Researcher: The target is the Cyclophilin TM1367-like domain-containing protein.

Target sequence: MKLRIKSDSLRIRVGRSELERFLREGRIEDTIHFGAAPEARLTYALEASPVEAAQTQVRYSPQEVAVVLTPGQIRQWNQKEEVGVYTQVPLAPGSALEVVVEKDFACLDRDDEDNKDTFANPHTTACQAG

Starting minibinder: GAREIIRRLLAAREEYKVFPRDPEIKARLIRAYEEARDYLISEIGYSASIAWQYEDDPDHPLAQKYIRRGERLRAIARRYRRKLEALQ

The predicted pose of the binder on its target:
Amino acid sequence: MKLRIKSDSLRIRVGRSELERFLREGRIEDTIHFGAAPEARLTYALEASPVEAAQTQVRYSPQEVAVVLTPGQIRQWNQKEEVGVYTQVPLAPGSALEVVVEKDFACLDRDDEDNKDTFANPHTTACQAG
Amino acid sequence: GAREIIRRLLAAREEYKVFPRDPEIKARLIRAYEEARDYLISEIGYSASIAWQYEDDPDHPLAQKYIRRGERLRAIARRYRRKLEALQ
């Protein structure tokens, strides 16, 4: 699972087997370690809300960032033609956290290891042409 | 290729207009829509992968081109999904 943070923008990209596990288990997560101390880590996660909440949430603690999707968002995102969920979490009046959760599509100019769990891309030269 | 997929879909649609109660002709139309939809899904993934190469420069002409292409292709794919649902 890939995490990108840029200012007040949070993006997650999910591979094929990770999406399958998410749909089955209701949560996927990864952890980065910044040092030997037990607290020197960050877990980033994608979770399914058990209820039809009105909107997406981001659950934060010092060692965890979890994006929580609604059942409706998950059902729509699981359609084959859909790429991702594009939403916002309000921060302050006139301010929001951009939240993006996307399927990770294969790119042929990456190493085969980087592409092993990506969604199919039919064009062999697509990423090379760019 | 895309031309052959479109040609089969158009031919299947014409047959279905003439014989809408023939189950074999209906089955051919369903398969033609499924092939066309699956091609569109692949092209949507391609468009997304190209646009992502320019995600730090969203004003780049190629980023805008492939974002718009992806939007058009998803609209068509959603329409074909609705056609398939109506046939089943």

Modeller: Every structure and outcome here comes from computation, not from measurement in an assay.

Researcher: The first step is I41V, in the binder's second helix, where Ile41 rests against the target's Lys80 and Glu81. What happens?

Modeller: Predicted affinity rises, and this becomes the current lead. Val41 keeps both contacts, and binder Arg37 now lies against target Lys80. The shorter side chain may let the helix settle more comfortably against this target loop.

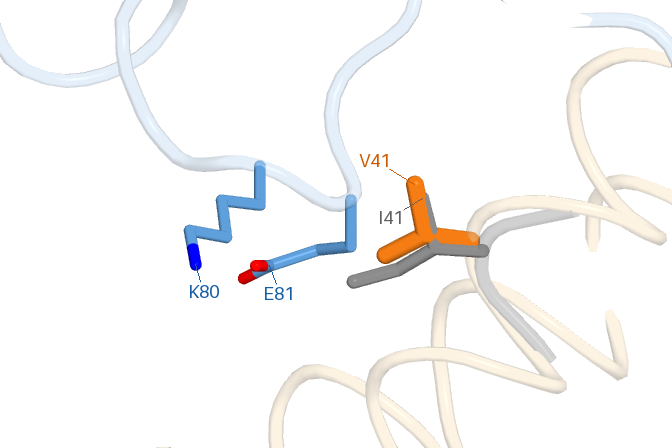
I41V beside target Lys80 and Glu81, with the old side chain gray, the new one orange and target residues blue. Each close-up shows one of several predicted models, with close polar atoms joined by dashes; some don't hold up in repeat predictions, and the text doesn't count them.

Researcher: Binder Glu55, in a loop, touches target Arg4 and forms salt bridges with Arg4, Arg11 and Arg13. What about E55M?

Modeller: Computed binding goes down. Methionine touches Arg4 and Arg11, but the salt bridges vanish, the binder shifts, and its Ile50 leaves target Ala126. This arginine cluster probably needs a negative partner.

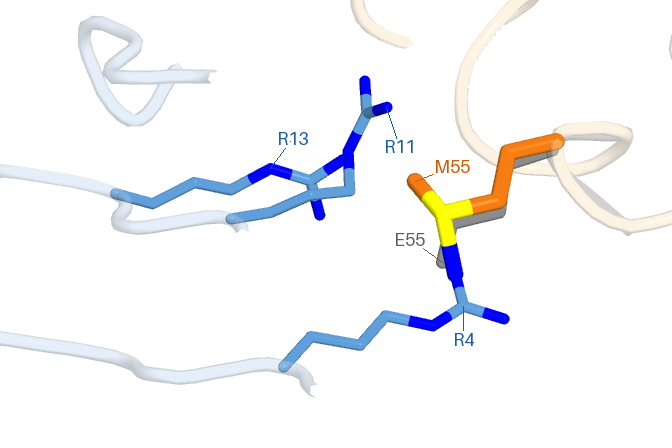
E55M with target Arg4, Arg11 and Arg13.

Researcher: And W52E? Trp52, on the binder's second helix, lies against target Arg13, Glu102, Asp104 and Phe105.

Modeller: Predicted affinity falls sharply. The variant cannot be placed reliably, so its contacts are unknown. Plausibly, it suffers both from losing a broad ring and from bringing negative charge toward Glu102 and Asp104.

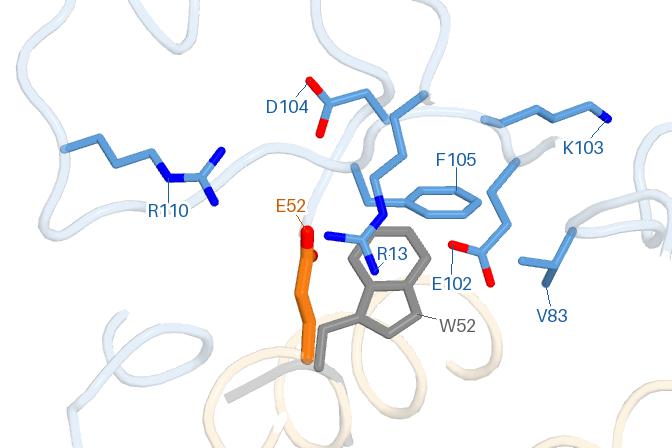
W52E laid onto the earlier design's pose, with target Arg13, Glu102, Asp104 and Phe105 among the residues drawn.

Researcher: On the same helix, Ile50 touches target Ala126. How does I50M fare?

Modeller: Computed binding holds steady, so isoleucine stays. Methionine reaches Ala126 too, suggesting that either nonpolar shape can supply this contact.

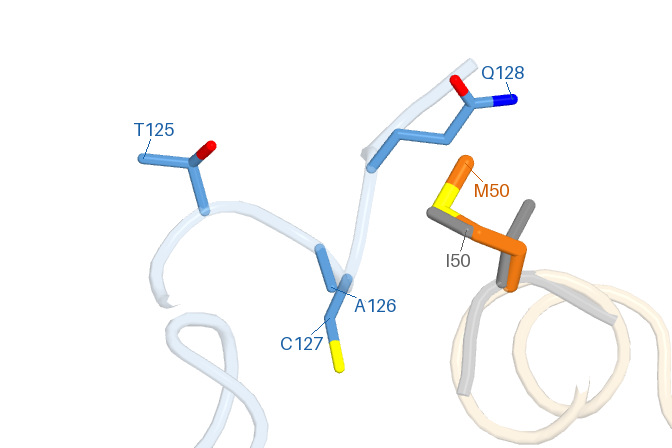
I50M near target Thr125, Ala126, Cys127 and Gln128.

Researcher: Back at binder Trp52, with its ring against target Arg13, Glu102, Asp104 and Phe105, what does W52Y do?

Modeller: It is expected to help, and joins I41V in the current lead. Tyrosine keeps Arg13, Glu102 and Phe105, trades Asp104 for target Val83, and hydrogen-bonds to the backbone of target Lys103. The likely advantage is an added polar anchor on a ring that still covers the site.

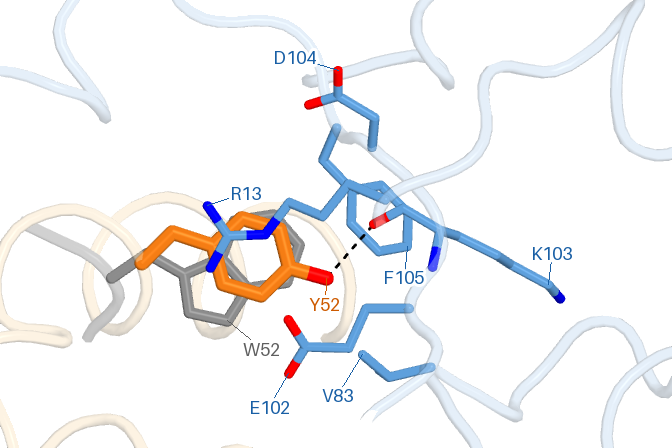
W52Y among target Arg13, Val83, Glu102, Lys103, Asp104 and Phe105.

Researcher: Arg37, in the binder's second helix, touches target Lys80 although both are positive. What comes of R37W?

Modeller: Computed binding goes down steeply, and no dependable bound arrangement emerges. Removing a repulsion looks attractive, but a rigid, bulky ring may not fit where flexible, polar arginine does.

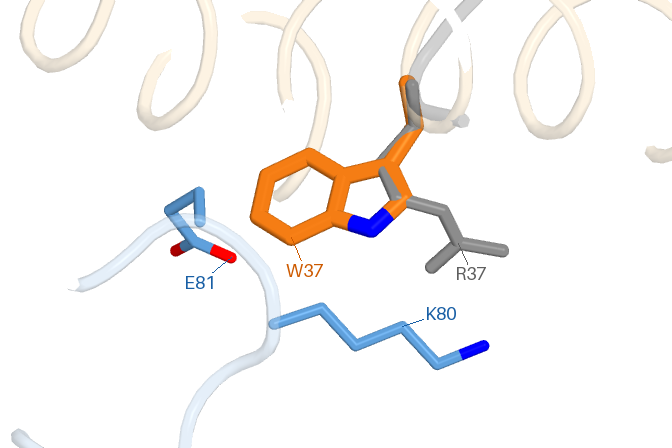
R37W laid onto the earlier design's pose, beside target Lys80 and Glu81.

Researcher: What about Y54E? Tyr54, late in that helix, contacts target Ala129.

Modeller: That change is expected to hurt. Glu54 finds no lasting partner, and binder Asp56 loses a salt bridge to target Lys6. The ring may both cover Ala129 and help position the binder's adjoining acidic loop.

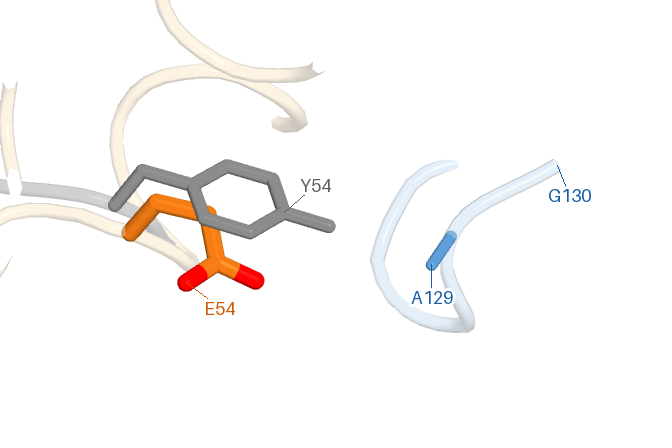
Y54E near target Ala129 and Gly130.

Researcher: Leu62, in the binder's third helix, has no consistent contact with the target. Does L62Y matter?

Modeller: Predicted affinity is about the same, and leucine is retained. Tyrosine doesn't engage the target either, so this position probably lies outside the working interface.

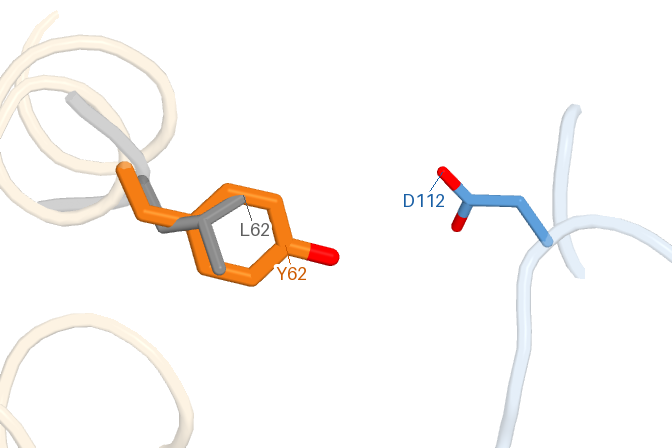
L62Y and target Asp112, with the old binder laid onto the new pose.

Researcher: V41A shortens the binder's Val41, which touches target Lys80 and Glu81. What follows?

Modeller: Computed binding hardly moves, so valine stays. Alanine touches only Lys80. Binder Arg37 leaves Lys80 for a hydrogen bond to target Gln79 and a salt bridge with Glu81, while binder Arg81 loses its hydrogen bond to Gln79. These gains and losses may cancel.

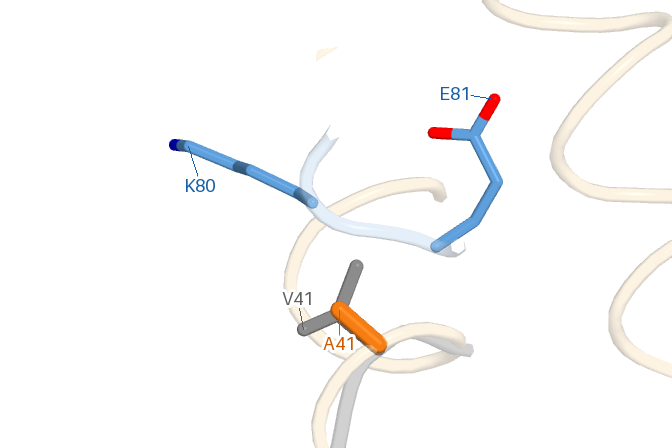
V41A beside target Lys80 and Glu81.

Researcher: Tyr46, in the binder's second helix, leans on target His123 and Ala126. How about Y46M?

Modeller: It is expected to make little difference and isn't kept. The binder repositions, leaving Met46 without a regular partner, so the tyrosine's contacts seem dispensable.

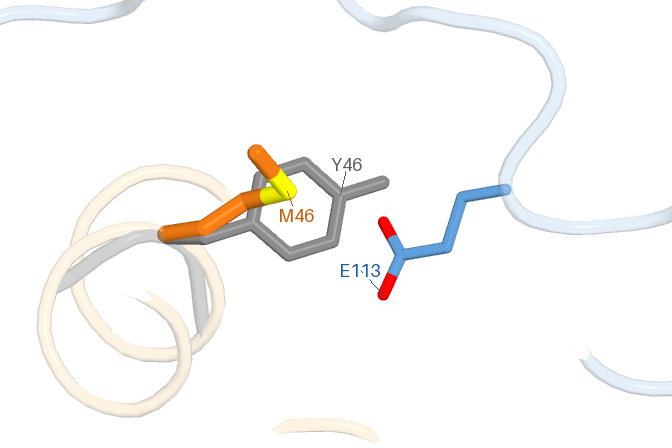
Y46M and target Glu113, with the old binder laid onto the new pose.

Researcher: In the binder's third helix, Ala77 sits against target Glu81. What does A77V give?

Modeller: A large fall in predicted affinity. Valine still touches Glu81, so the contacts don't explain it. Its branched side chain might crowd a close approach, and it generally suits helices less well than alanine.

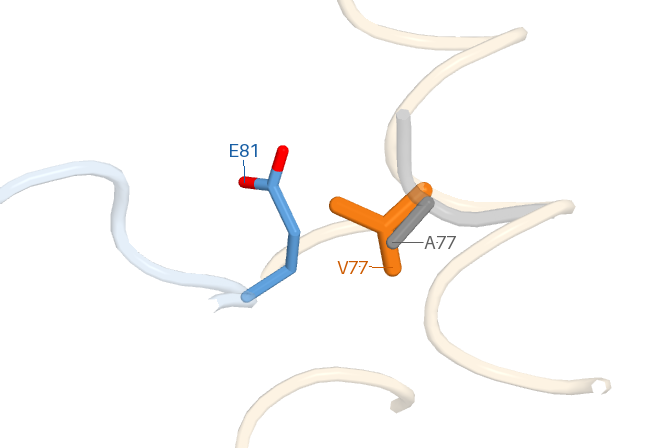
A77V beside target Glu81.

Researcher: Suppose binder Tyr46, against target His123 and Ala126, takes a charge through Y46R?

Modeller: Computed binding stays roughly level, and tyrosine remains. The binder again shifts, and arginine makes no persistent contact. Together with methionine, this suggests that the interface depends little on this side chain.

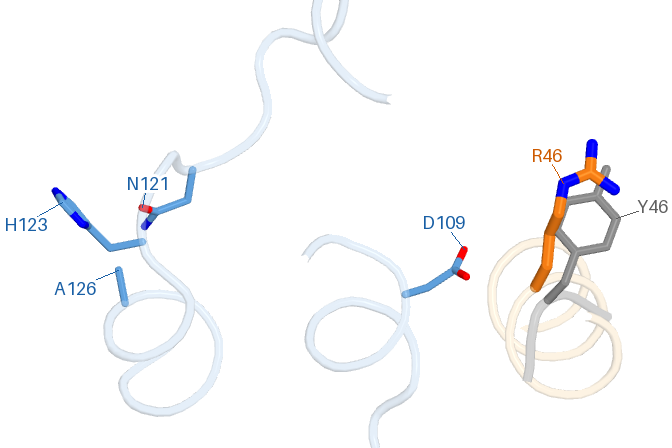
Y46R with target Asp109, Asn121, His123 and Ala126.

Researcher: Arg74, on the binder's third helix, lies against target Glu81. What is the effect of R74S?

Modeller: Predicted affinity falls. Serine hydrogen-bonds to the backbone of Glu81, and binder Ile50 gains contact with target Cys127, but binder Glu55 loses its salt bridge to target Arg11. The new contacts apparently cannot replace a long, positive side chain beside this acidic loop.

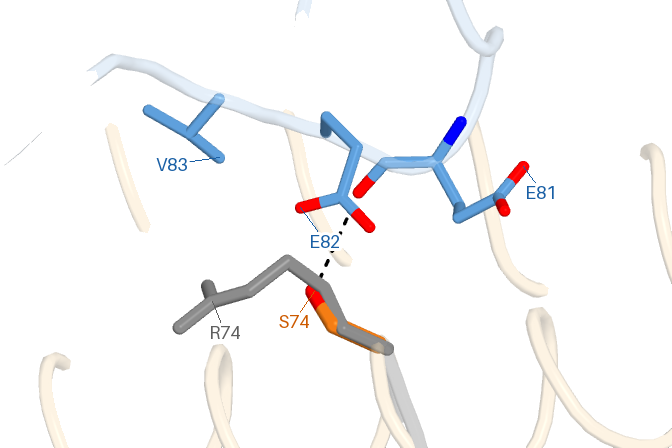
R74S near target Glu81, Glu82 and Val83.

Researcher: And Y52N? Binder Tyr52 touches target Arg13, Val83, Glu102 and Phe105, and hydrogen-bonds to the Lys103 backbone.

Modeller: Here computed binding goes down. Asparagine touches and hydrogen-bonds to Arg13 alone. The binder also loses the salt bridges from Glu55 to target Arg11 and from Asp56 to target Lys6, plus the hydrogen bond from Arg81 to target Gln79. A small polar group seems unable to stand in for the ring.

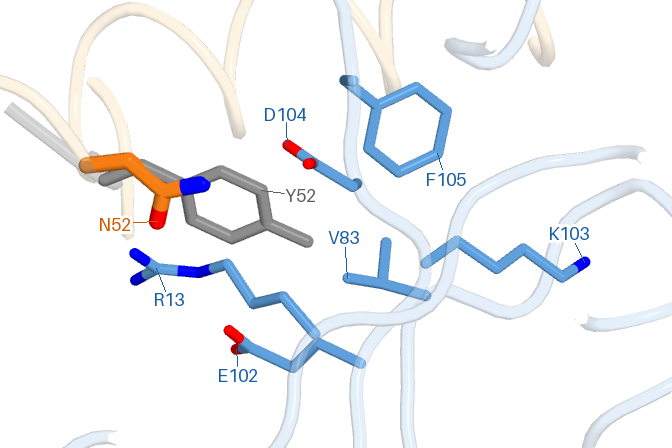
Y52N among target Arg13, Val83, Glu102, Lys103, Asp104 and Phe105.

Researcher: Gln53, in the binder's second helix, only grazes the target from Ala126 to Ala129. What happens with Q53D?

Modeller: It is expected to hurt. Aspartate holds no contact, the binder moves, and its Glu55 loses the salt bridge with target Arg11. The cost may be indirect, since aspartate is less comfortable in a helix and adds charge near the binder's acidic loop.

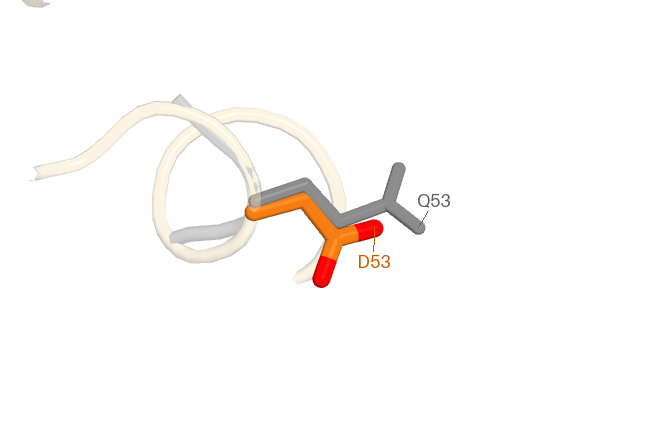
Q53D with the old binder laid onto the new pose and no target residue close enough to draw.

Researcher: Ser42, on the same helix, has no stable target contact in the current lead. What about S42V?

Modeller: Predicted affinity is essentially unchanged, so serine stays. Valine finds no partner either. The binder shifts and its Arg81 loses the hydrogen bond to target Gln79, which suggests that bond contributes little.

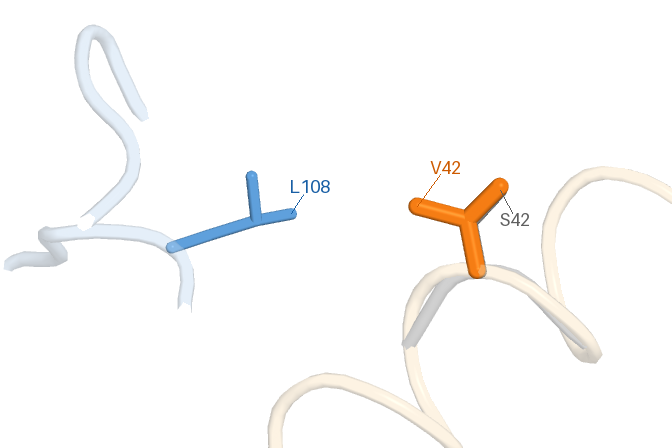
S42V and target Leu108, with the old binder laid onto the new pose.

Researcher: Binder Glu55 still touches target Arg4 and pairs with the charges of Arg4, Arg11 and Arg13. How does E55D fare?

Modeller: Computed binding goes up, and the change enters the current lead. Asp55 keeps the salt bridges to Arg11 and Arg13, while its link to Arg4 becomes a backbone hydrogen bond. Binder Tyr52 gains contact with target Asp104, though the bonds from binder Asp56 to target Lys6 and binder Arg81 to target Gln79 are lost. The shorter acid may fit more snugly while preserving the charge that methionine lacks.

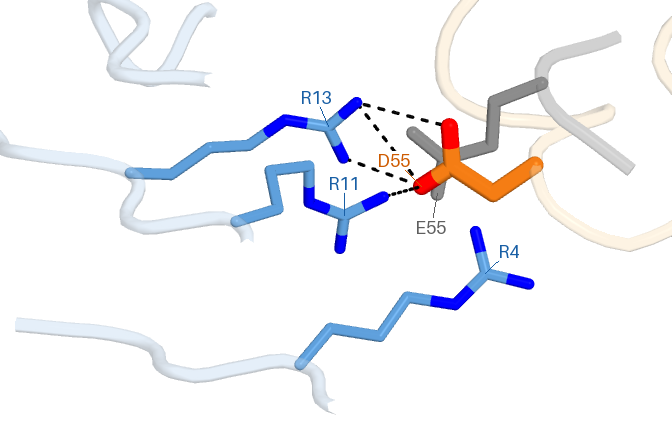
E55D with target Arg4, Arg11 and Arg13.

Researcher: Which design is best overall?

Modeller: The one carrying I41V, W52Y and E55D, whose predicted affinity is far above that of the starting design.

Final sequence: GAREIIRRLLAAREEYKVFPRDPEIKARLIRAYEEARDYLVSEIGYSASIAYQYDDDPDHPLAQKYIRRGERLRAIARRYRRKLEALQ

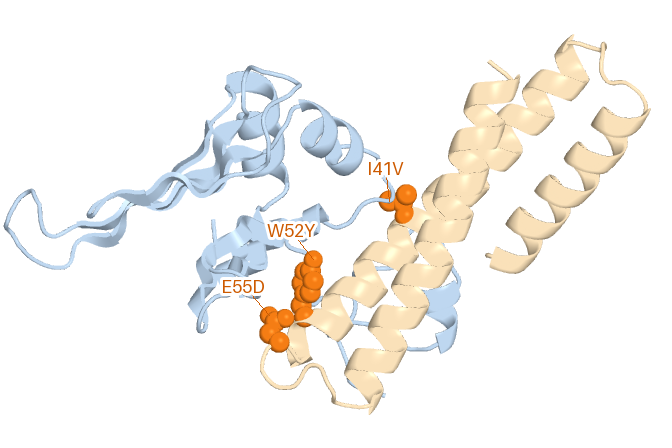
The whole final complex, with the target pale blue, the binder pale orange and the side chains changed by I41V, W52Y and E55D as orange spheres.

Researcher: What does this target want from a binder?

Modeller: The predictions favor an aromatic ring at binder position 52, against target Arg13, Glu102 and Phe105, preferably tyrosine with its hydrogen bond to the Lys103 backbone. They also favor an acidic binder loop, with Asp55 facing target Arg11 and Arg13, and Asp56 facing target Arg4.

Around the target's loop from Gln79 to Glu82, they favor compact binder residues, valine or alanine at 41 and alanine at 77, along with Arg37 and Arg74. Binder Arg78 and Arg81 form salt bridges with target Glu82 and Glu81 respectively, though no step isolates their worth.

Binder positions 42, 46, 50 and 62 tolerate the changes tried. The predictions argue against removing the ring at 52, neutralizing 55, placing acids at 53 or 54, shortening 74 to serine, or adding bulk at 37 or 77.